Designing a nanobody against a Peptidase M15B domain-containing protein

The target is a Peptidase M15B domain-containing protein from a Gammaproteobacteria bacterium, or possibly one domain of it: MSKERVFRSVAESNVIVELHQKLGIPADYAARTGLVQQRTPDDLVDIGVDVFDRPQRLRMEAATAWAGLVEAASLDGVTVQLVSAYRSFEYQVDLIQRKVEAGESIREILTRIAAPGYSEHQGGCAVDVTSPGSDSLTELFEETQAFRWLVASAVDHQFVLSYPRSNPYGVVFEPWHWCYQPIE

The starting binder is this nanobody, numbered sequentially rather than by an antibody scheme: QVQLVESGGGLVQAGGSLRLSCAASGRTSDALAIGWFRQAPGKERESVAAIELKRGRTHYADSVKGRFTISRDNSKNTVYLQMNSLKPEDTAVYYCAANTEGGGLNAHWYDYWGQGTQVTVSS

Predicted complex (target, then binder):
Amino acid sequence: MSKERVFRSVAESNVIVELHQKLGIPADYAARTGLVQQRTPDDLVDIGVDVFDRPQRLRMEAATAWAGLVEAASLDGVTVQLVSAYRSFEYQVDLIQRKVEAGESIREILTRIAAPGYSEHQGGCAVDVTSPGSDSLTELFEETQAFRWLVASAVDHQFVLSYPRSNPYGVVFEPWHWCYQPIE
Amino acid sequence: QVQLVESGGGLVQAGGSLRLSCAASGRTSDALAIGWFRQAPGKERESVAAIELKRGRTHYADSVKGRFTISRDNSKNTVYLQMNSLKPEDTAVYYCAANTEGGGLNAHWYDYWGQGTQVTVSS
Repeated sequence: MSKERVFRSVAESNVIVELHQKLGIPADYAARTGLVQQRTPDDLVDIGVDVFDRPQRLRMEAATAWAGLVEAASLDGVTVQLVSAYRSFEYQVDLIQRKVEAGESIREILTRIAAPGYSEHQGGCAVDVTSPGSDSLTELFEETQAFRWLVASAVDHQFVLSYPRSNPYGVVFEPWHWCYQPIE
Repeated sequence: QVQLVESGGGLVQAGGSLRLSCAASGRTSDALAIGWFRQAPGKERESVAAIELKRGRTHYADSVKGRFTISRDNSKNTVYLQMNSLKPEDTAVYYCAANTEGGGLNAHWYDYWGQGTQVTVSS
């Protein structure tokens, strides 16, 4: 490992530890949840706008796979829409801070929102999705044609459902959250 | 960063109408939707209605469909809840909230909340 890579890795870990302490996130968060620390990618590309007209990005491999997934769904008569994709480390910090300021406990927040450094969205491979006629970020997405299509087909595009019911990560069921898994 | 102030609550007889207002200020460009929620004594907070600020798409809880209308004033940062055909079970504190996450009617995705305005519907 180059000196630059080793130095960057140590600096990121120190920043994460400091911010976790500031936010009240338990020091054993990673061990308790089993969530994987994410790296900020250097190959983000634009993938168009989400359903709120915000520009969104994924890392290059995930963007290619996402485009293929959306096209395949469309050919099967299924519309899969983007709610969000890449979220920076700083975005995740600000999001959690806002919810703490709104009176939510850090324990409750962490059942829905990964701690900074541990969100798959920071890795540039995760999408939150919806479909026509469905609200965004709702368990009711499970009842849609789009969800059934994703269960059957998303793996063909290297996307997996990260947080099924009874997942071991302490995260609520998130039928909208799908993450690209690179081929080894 | 977003401040929300509700107004327009009060006492009204069953069958009557009220219009609630939600004035938004601060960094309102971060908000994706404004919603109305309500909480009656001894009950959990429930969603009422939401409006997406960019496209104007609206969402309603089943209990208020056809009676309540959410709208906004394009010239002001103000969202309205027109409540018609009010029933005693509509009695609650009504909260305005802003969503920065994109989750329509789901209160968990709303980050900014007003202090609430009381609506009381007498029989």

All structures and outcomes here are a model's predictions, and none has been measured.

What happens when W109A trims a large side chain in the binder's CDR3 loop? The mutant is predicted to bind more tightly and becomes the parent, the design on which the next replacement is made. The tryptophan lies against target I113 and L137 and hydrogen-bonds to the L137 backbone, whereas alanine only grazes target K99. However, binder N106 takes over the bond to L137, and the backbone of binder G104 gains one to target D135. Removing the bulky ring may let the loop settle more closely.

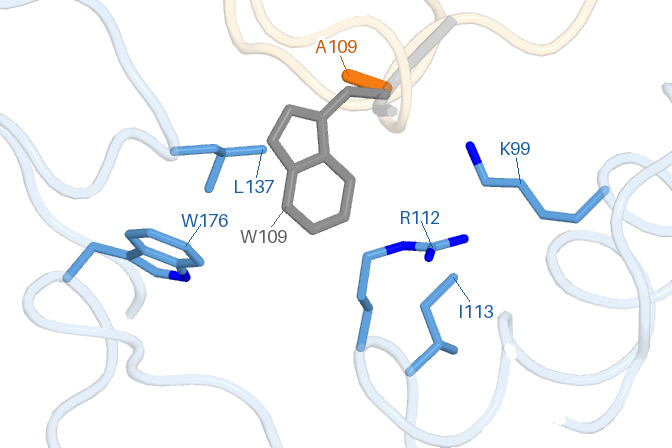
W109A near target K99, R112, I113, L137 and W176, with the old side chain gray, the new one orange and target residues blue. Only one of the repeated predictions is pictured each time, with dashes for its possible hydrogen bonds; the discussion ignores those that don't recur across predictions.

How does the binder respond to R55K/Y110H, in CDR2 and CDR3 respectively? The pair outperforms the parent in silico, and both replacements are carried forward. Lysine keeps arginine's salt bridge to target D53 but gives up its contacts with target V51. Histidine, like tyrosine, only brushes the target. Elsewhere, binder E101 gains contact with target Y91 and loses its salt bridge to target K99. These mixed changes offer no clear explanation, and neither replacement can take the credit alone.

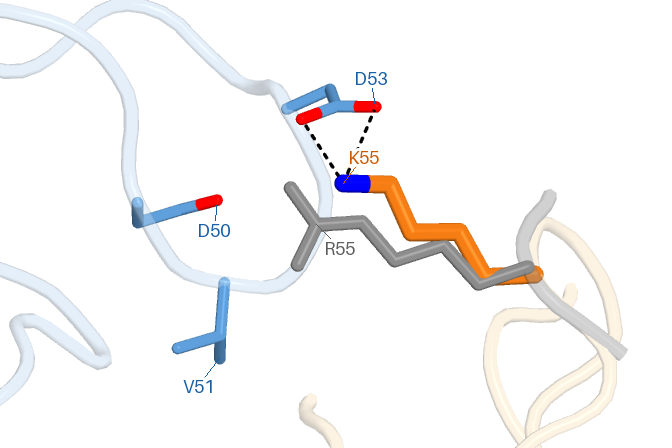
R55K beside target D50, V51 and D53.

What does G104D do in the middle of CDR3? The mutant is far less likely to bind, by the model, which finds no reliable pose for it, so the parent stays. The glycine hydrogen-bonds through its backbone to target D135. Aspartate probably crowds this close approach, and it also brings one negative charge toward another.

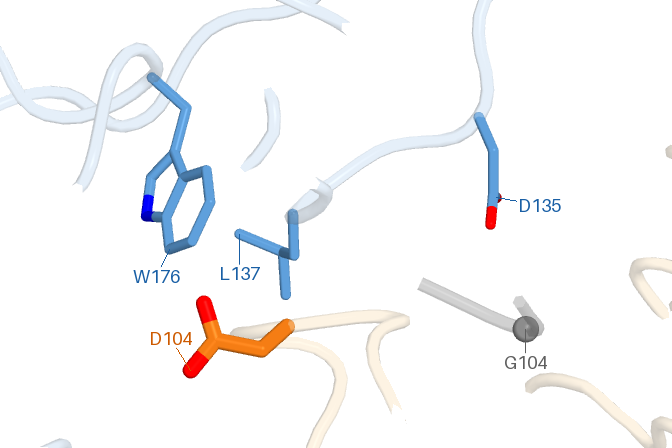
G104D laid onto the parent's pose, near target D135, L137 and W176.

What if E101Q removes a charge from CDR3 while keeping the side chain's shape? Predicted binding is about the same, and the glutamate stays. Glutamine still rests on target L95, but loses the salt bridge to target R98 and the contacts with target Y91. Binder Y112 meanwhile comes to lie against R98. The charge at position 101 appears dispensable in this parent.

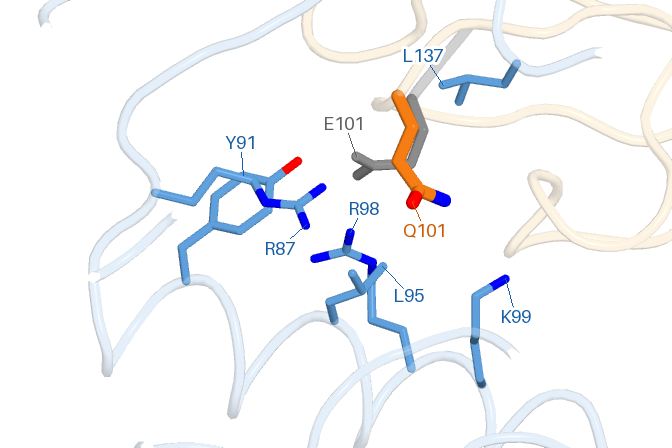
E101Q among target R87, Y91, L95, R98, K99 and L137.

And D111Y, which exchanges another CDR3 acid for an aromatic ring? This replacement is predicted to weaken binding severely, leaving no dependable pose, and it is dropped. The aspartate sits against target R98 and forms salt bridges with both R98 and K99, on a target helix. A small acid suits these positive neighbors, whereas tyrosine offers no countercharge and may be too large.

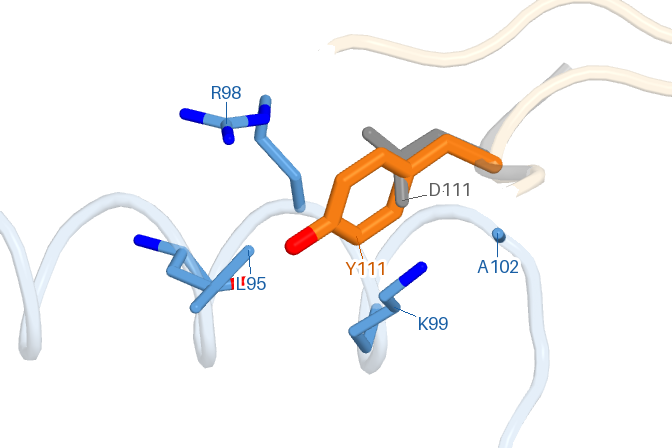
D111Y laid onto the parent's pose, near target L95, R98, K99 and A102.

Over in CDR1, what follows from L32D? The mutant greatly underperforms in silico, with no convincing placement on the target, and leucine stays. Leucine nestles against target F52 and R54. Although aspartate could in principle pair with the arginine, this spot seems to need a nonpolar side chain to cover the phenylalanine ring.

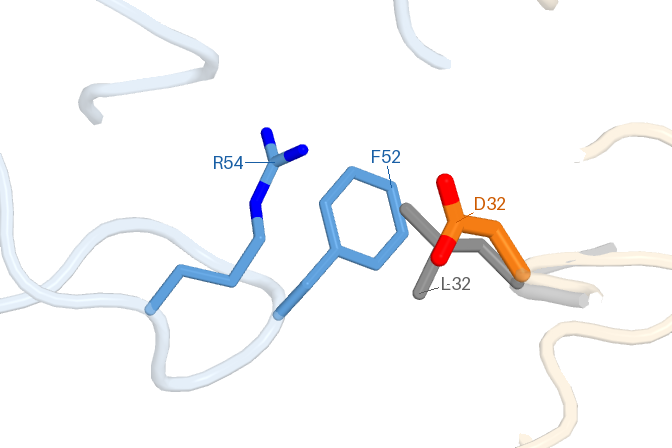
L32D laid onto the parent's pose, beside target F52 and R54.

What comes of N99S, near the start of the binder's CDR3? It is predicted to strengthen binding, and this mutant becomes the parent. Neither asparagine nor serine makes lasting contact with the target. Nearby, binder E101 leaves target Y91 and R98 and forms a salt bridge with target K99. The smaller residue may alter how the loop sits, though the contacts alone do not explain the gain.

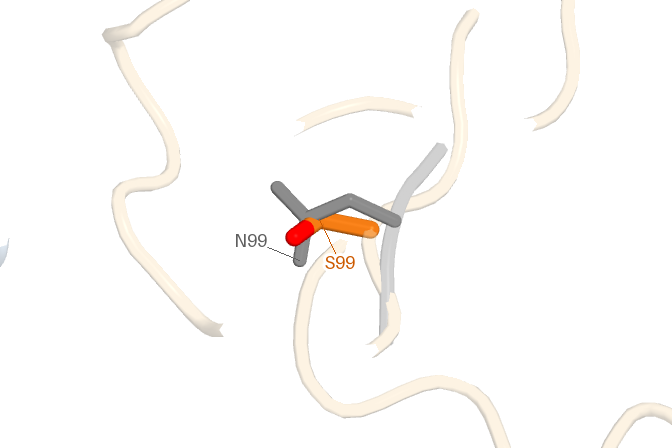
N99S, with no target residue close enough to be drawn.

How does the new parent take E101L/H110Y, both in CDR3? The mutant is predicted to bind more weakly and is set aside. Leucine keeps the contact with target L95 but cannot form a salt bridge to target K99, while tyrosine 110 adds a backbone hydrogen bond to that lysine. Binder D111 also loses its bridge to K99, and binder G103 its backbone bond to target S136. The cost could come from either replacement.

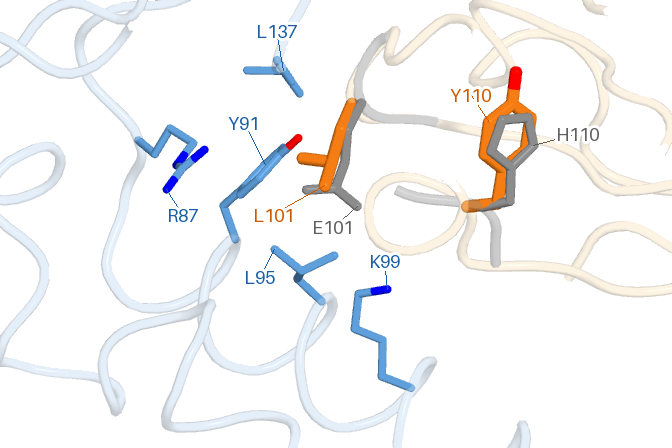
E101L/H110Y near target R87, Y91, L95, K99 and L137.

What about an aromatic residue at that first position, with E101Y alone? Binding is less likely, by the model, so the parent is unchanged. Tyrosine reaches target L137 as well as L95, and binder H110 gains a backbone bond to target K99. But both residue 101 and binder D111 lose their salt bridges to K99, and binder G103 and G104 lose their backbone bonds to target S136 and D135. The ring may displace the loop.

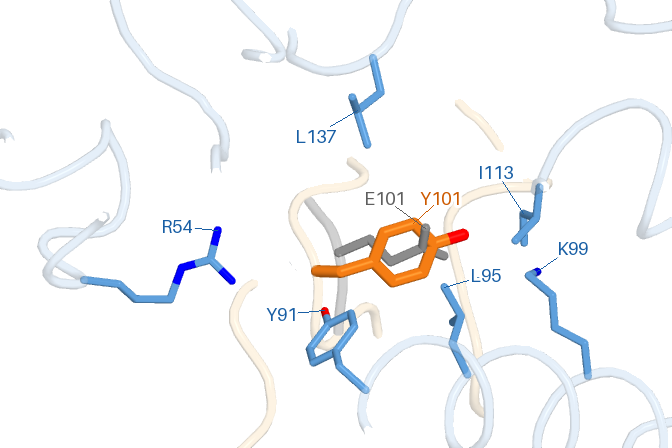
E101Y among target R54, Y91, L95, K99, I113 and L137.

How does E101Q fare now that the binder has serine at 99? Again it makes no appreciable difference in silico and is not kept. Glutamine holds on to target L95. The salt bridges from binder 101 and D111 to target K99 disappear, while binder H110 and Y112 gain hydrogen bonds to K99 and R98, respectively. Since those bridges can go without penalty here, their loss alone probably does not explain the tyrosine result.

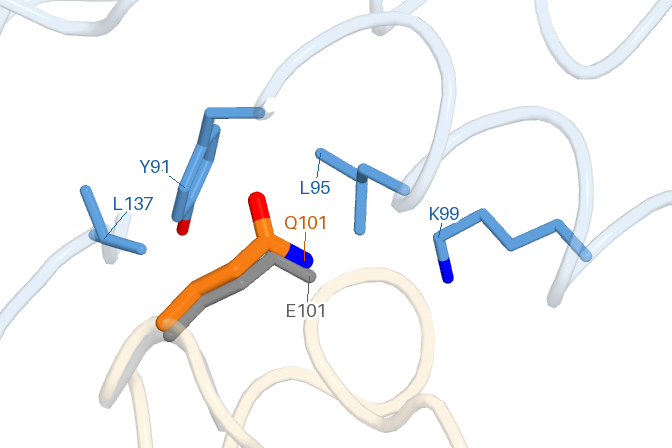
E101Q beside target Y91, L95, K99 and L137.

What is the effect of adding an acid next door with T100D? The mutant is about as likely to bind as the parent, by the model, and threonine stays. A hydrogen bond to target R98 becomes a salt bridge, but binder D111 ends up near the similarly charged target E104. The two effects may cancel, or R98 may already have enough acidic company in D111.

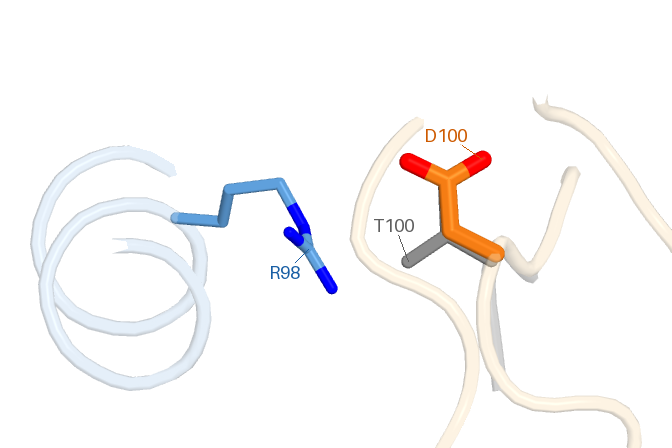
T100D beside target R98.

What if E101D keeps the charge but shortens the side chain? The mutant underperforms in silico and is discarded. Aspartate hydrogen-bonds to target Y91, but no longer lies on target L95 or pairs with target K99. Set beside the glutamine results, this suggests that reach matters more than charge at this position.

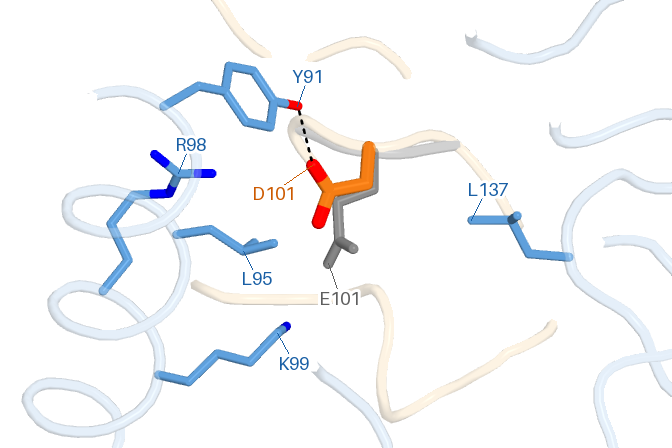
E101D among target Y91, L95, R98, K99 and L137.

What does I34M/E101Q do, combining a CDR1 replacement with the glutamine? Predicted binding is essentially unchanged, and neither is adopted. Binder residue 34 has no persistent target contact in either form, and glutamine again keeps target L95 while giving up K99. Binder D111 loses its bridge to K99 and binder G103 its bond to target S136, perhaps offset by binder E52 moving away from the like charge of target D135.

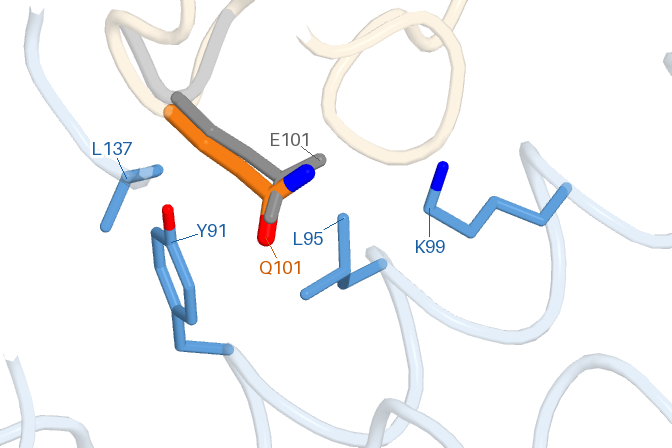
The E101Q replacement of this pair, near target Y91, L95, K99 and L137.

At the far end of CDR3, how does H110Y/Y112N turn out? The pair is predicted to weaken binding, so the parent stands. Binder residue 110 remains on the fringe of the interface, while asparagine at 112 only skims target R98, against which the tyrosine ring lies. The backbone bonds from binder G103 and G104 and the bridge from binder D111 to target K99 also go. Losing the ring is a plausible cause, but this mutant does not separate the two replacements.

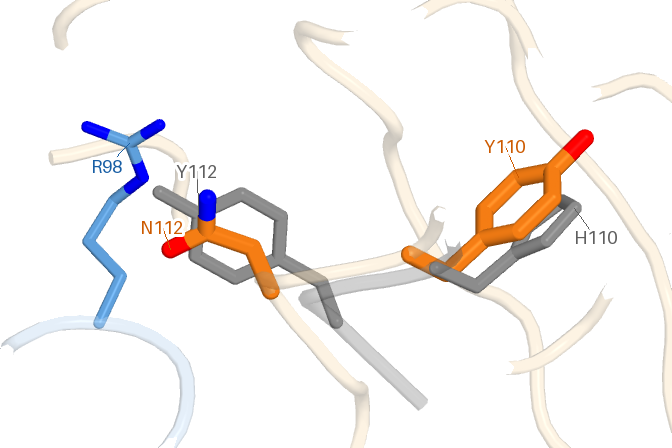
H110Y/Y112N near target R98.

What happens with H59S/G104W, in CDR2 and CDR3? The mutant is predicted to bind much more weakly and is rejected. Serine hydrogen-bonds to target D135, where histidine rests, and tryptophan lies against target F52 and D135. Yet binder residues 103, 104 and 105 all lose their backbone bonds to target S136 or D135. Together with G104D, this suggests that there is little room for a side chain at 104, although H59S may contribute.

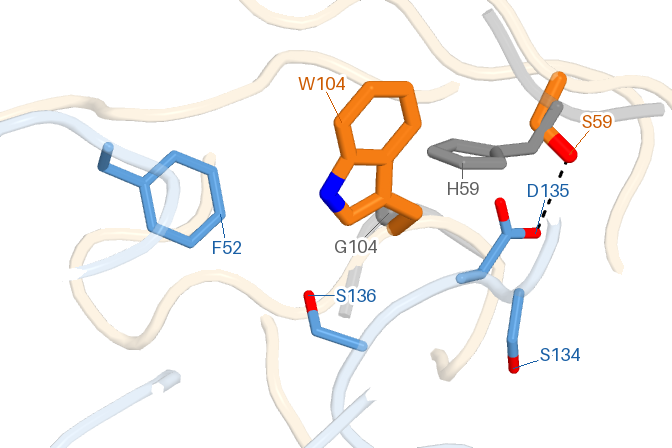
H59S/G104W beside target F52, S134, D135 and S136.

How does G102R play out at another CDR3 glycine? By the model, binding becomes far less likely and no trustworthy pose emerges, so glycine stays. It makes only light contact with target F52, S136 and L137, but light contact need not mean spare room. A long, positive arginine may clash with the target or restrict a bend that the loop needs.

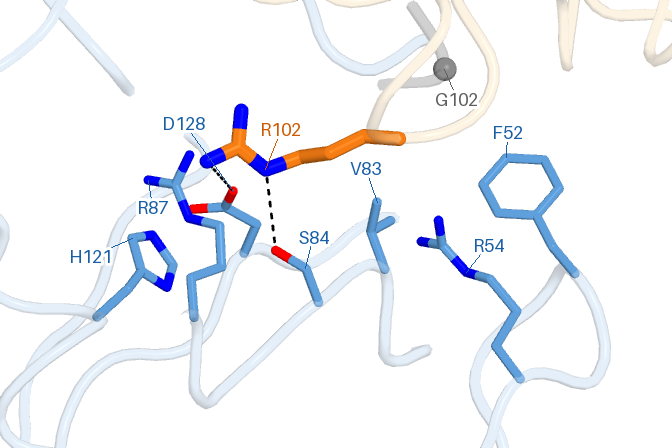
G102R laid onto the parent's pose, among target F52, R54, V83, S84, R87, H121 and D128.

What results from K55R/E101Y, which pairs the original CDR2 arginine with the CDR3 tyrosine? It underperforms by a wide margin in silico and is not carried forward. Arginine regains its contacts with target V51 but lacks lysine's salt bridge to target D53. Tyrosine again lies on target L95 and L137, with the same losses along the loop as before. The drop is larger than for E101Y alone, suggesting that lysine is the better residue at 55, at least in this setting.

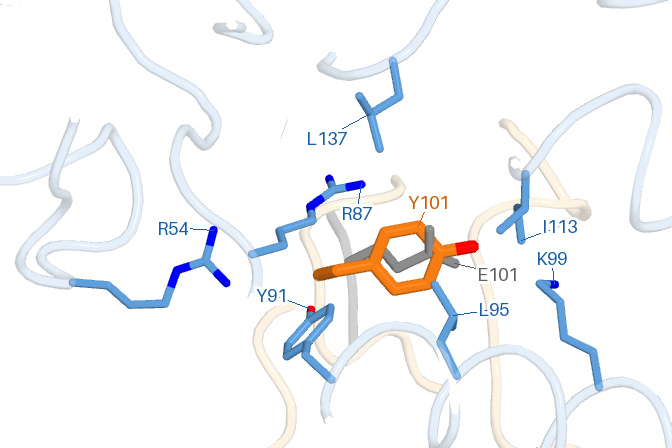
The E101Y replacement of this pair, among target R54, R87, Y91, L95, K99, I113 and L137.

And what of S29I, which puts a nonpolar side chain in CDR1? Predicted binding stays about level, and serine is retained. Neither residue touches the target consistently, so the added hydrophobic surface apparently has nothing to meet.

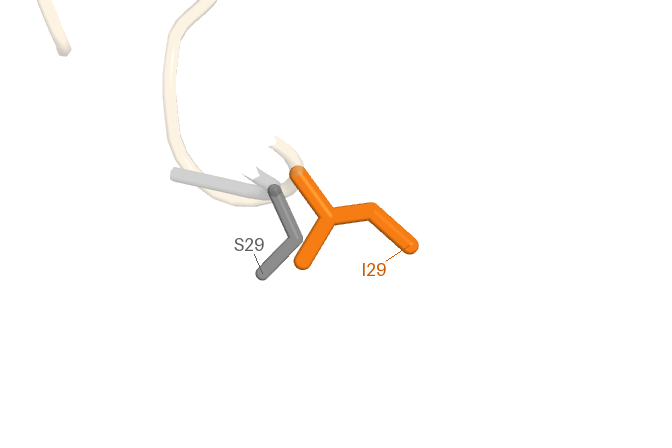
S29I, with no target residue near enough to be drawn.

The best design overall carries R55K/N99S/W109A/Y110H. It has a confidently modelled interface and is predicted to bind much more tightly than the starting nanobody. Its sequence is: QVQLVESGGGLVQAGGSLRLSCAASGRTSDALAIGWFRQAPGKERESVAAIELKKGRTHYADSVKGRFTISRDNSKNTVYLQMNSLKPEDTAVYYCAASTEGGGLNAHAHDYWGQGTQVTVSS

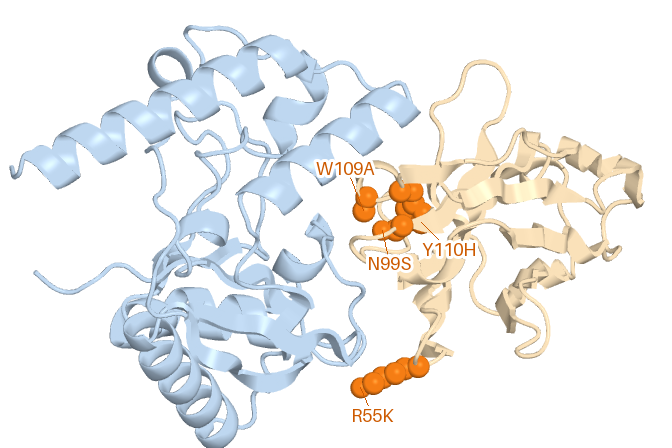
The final complex, with the target pale blue, the binder pale orange and the side chains that differ from the start as orange spheres.

The predictions favor a binder that engages three parts of this target. Around target F52, D53 and R54, they favor nonpolar leucine at binder 32 and lysine at 55 to pair with D53. Along the target loop from D135 to L137, they favor a close CDR3 approach, with hydrogen bonds from the backbone of binder G103, G104 and L105 and from N106, and with glycine kept at 102 and 104.

On the target helix bearing L95, R98 and K99, the model favors aspartate at binder 111 and a long, polar glutamate or glutamine at 101. Threonine or aspartate at 100 can bond to R98, and tyrosine at 112 probably helps by lying against it. Binder H108 adds contacts with target K99 and R112. Small residues are favored at binder 99 and 109, even though they hardly meet the target, if at all.

The choices to avoid, by these predictions, are an acid at binder 32, an aromatic ring in place of the acid at 111, a shortened or aromatic side chain at 101, and bulk or charge at glycines 102 and 104. Extra side-chain contact tends not to pay when it costs CDR3 its backbone bonds to the target.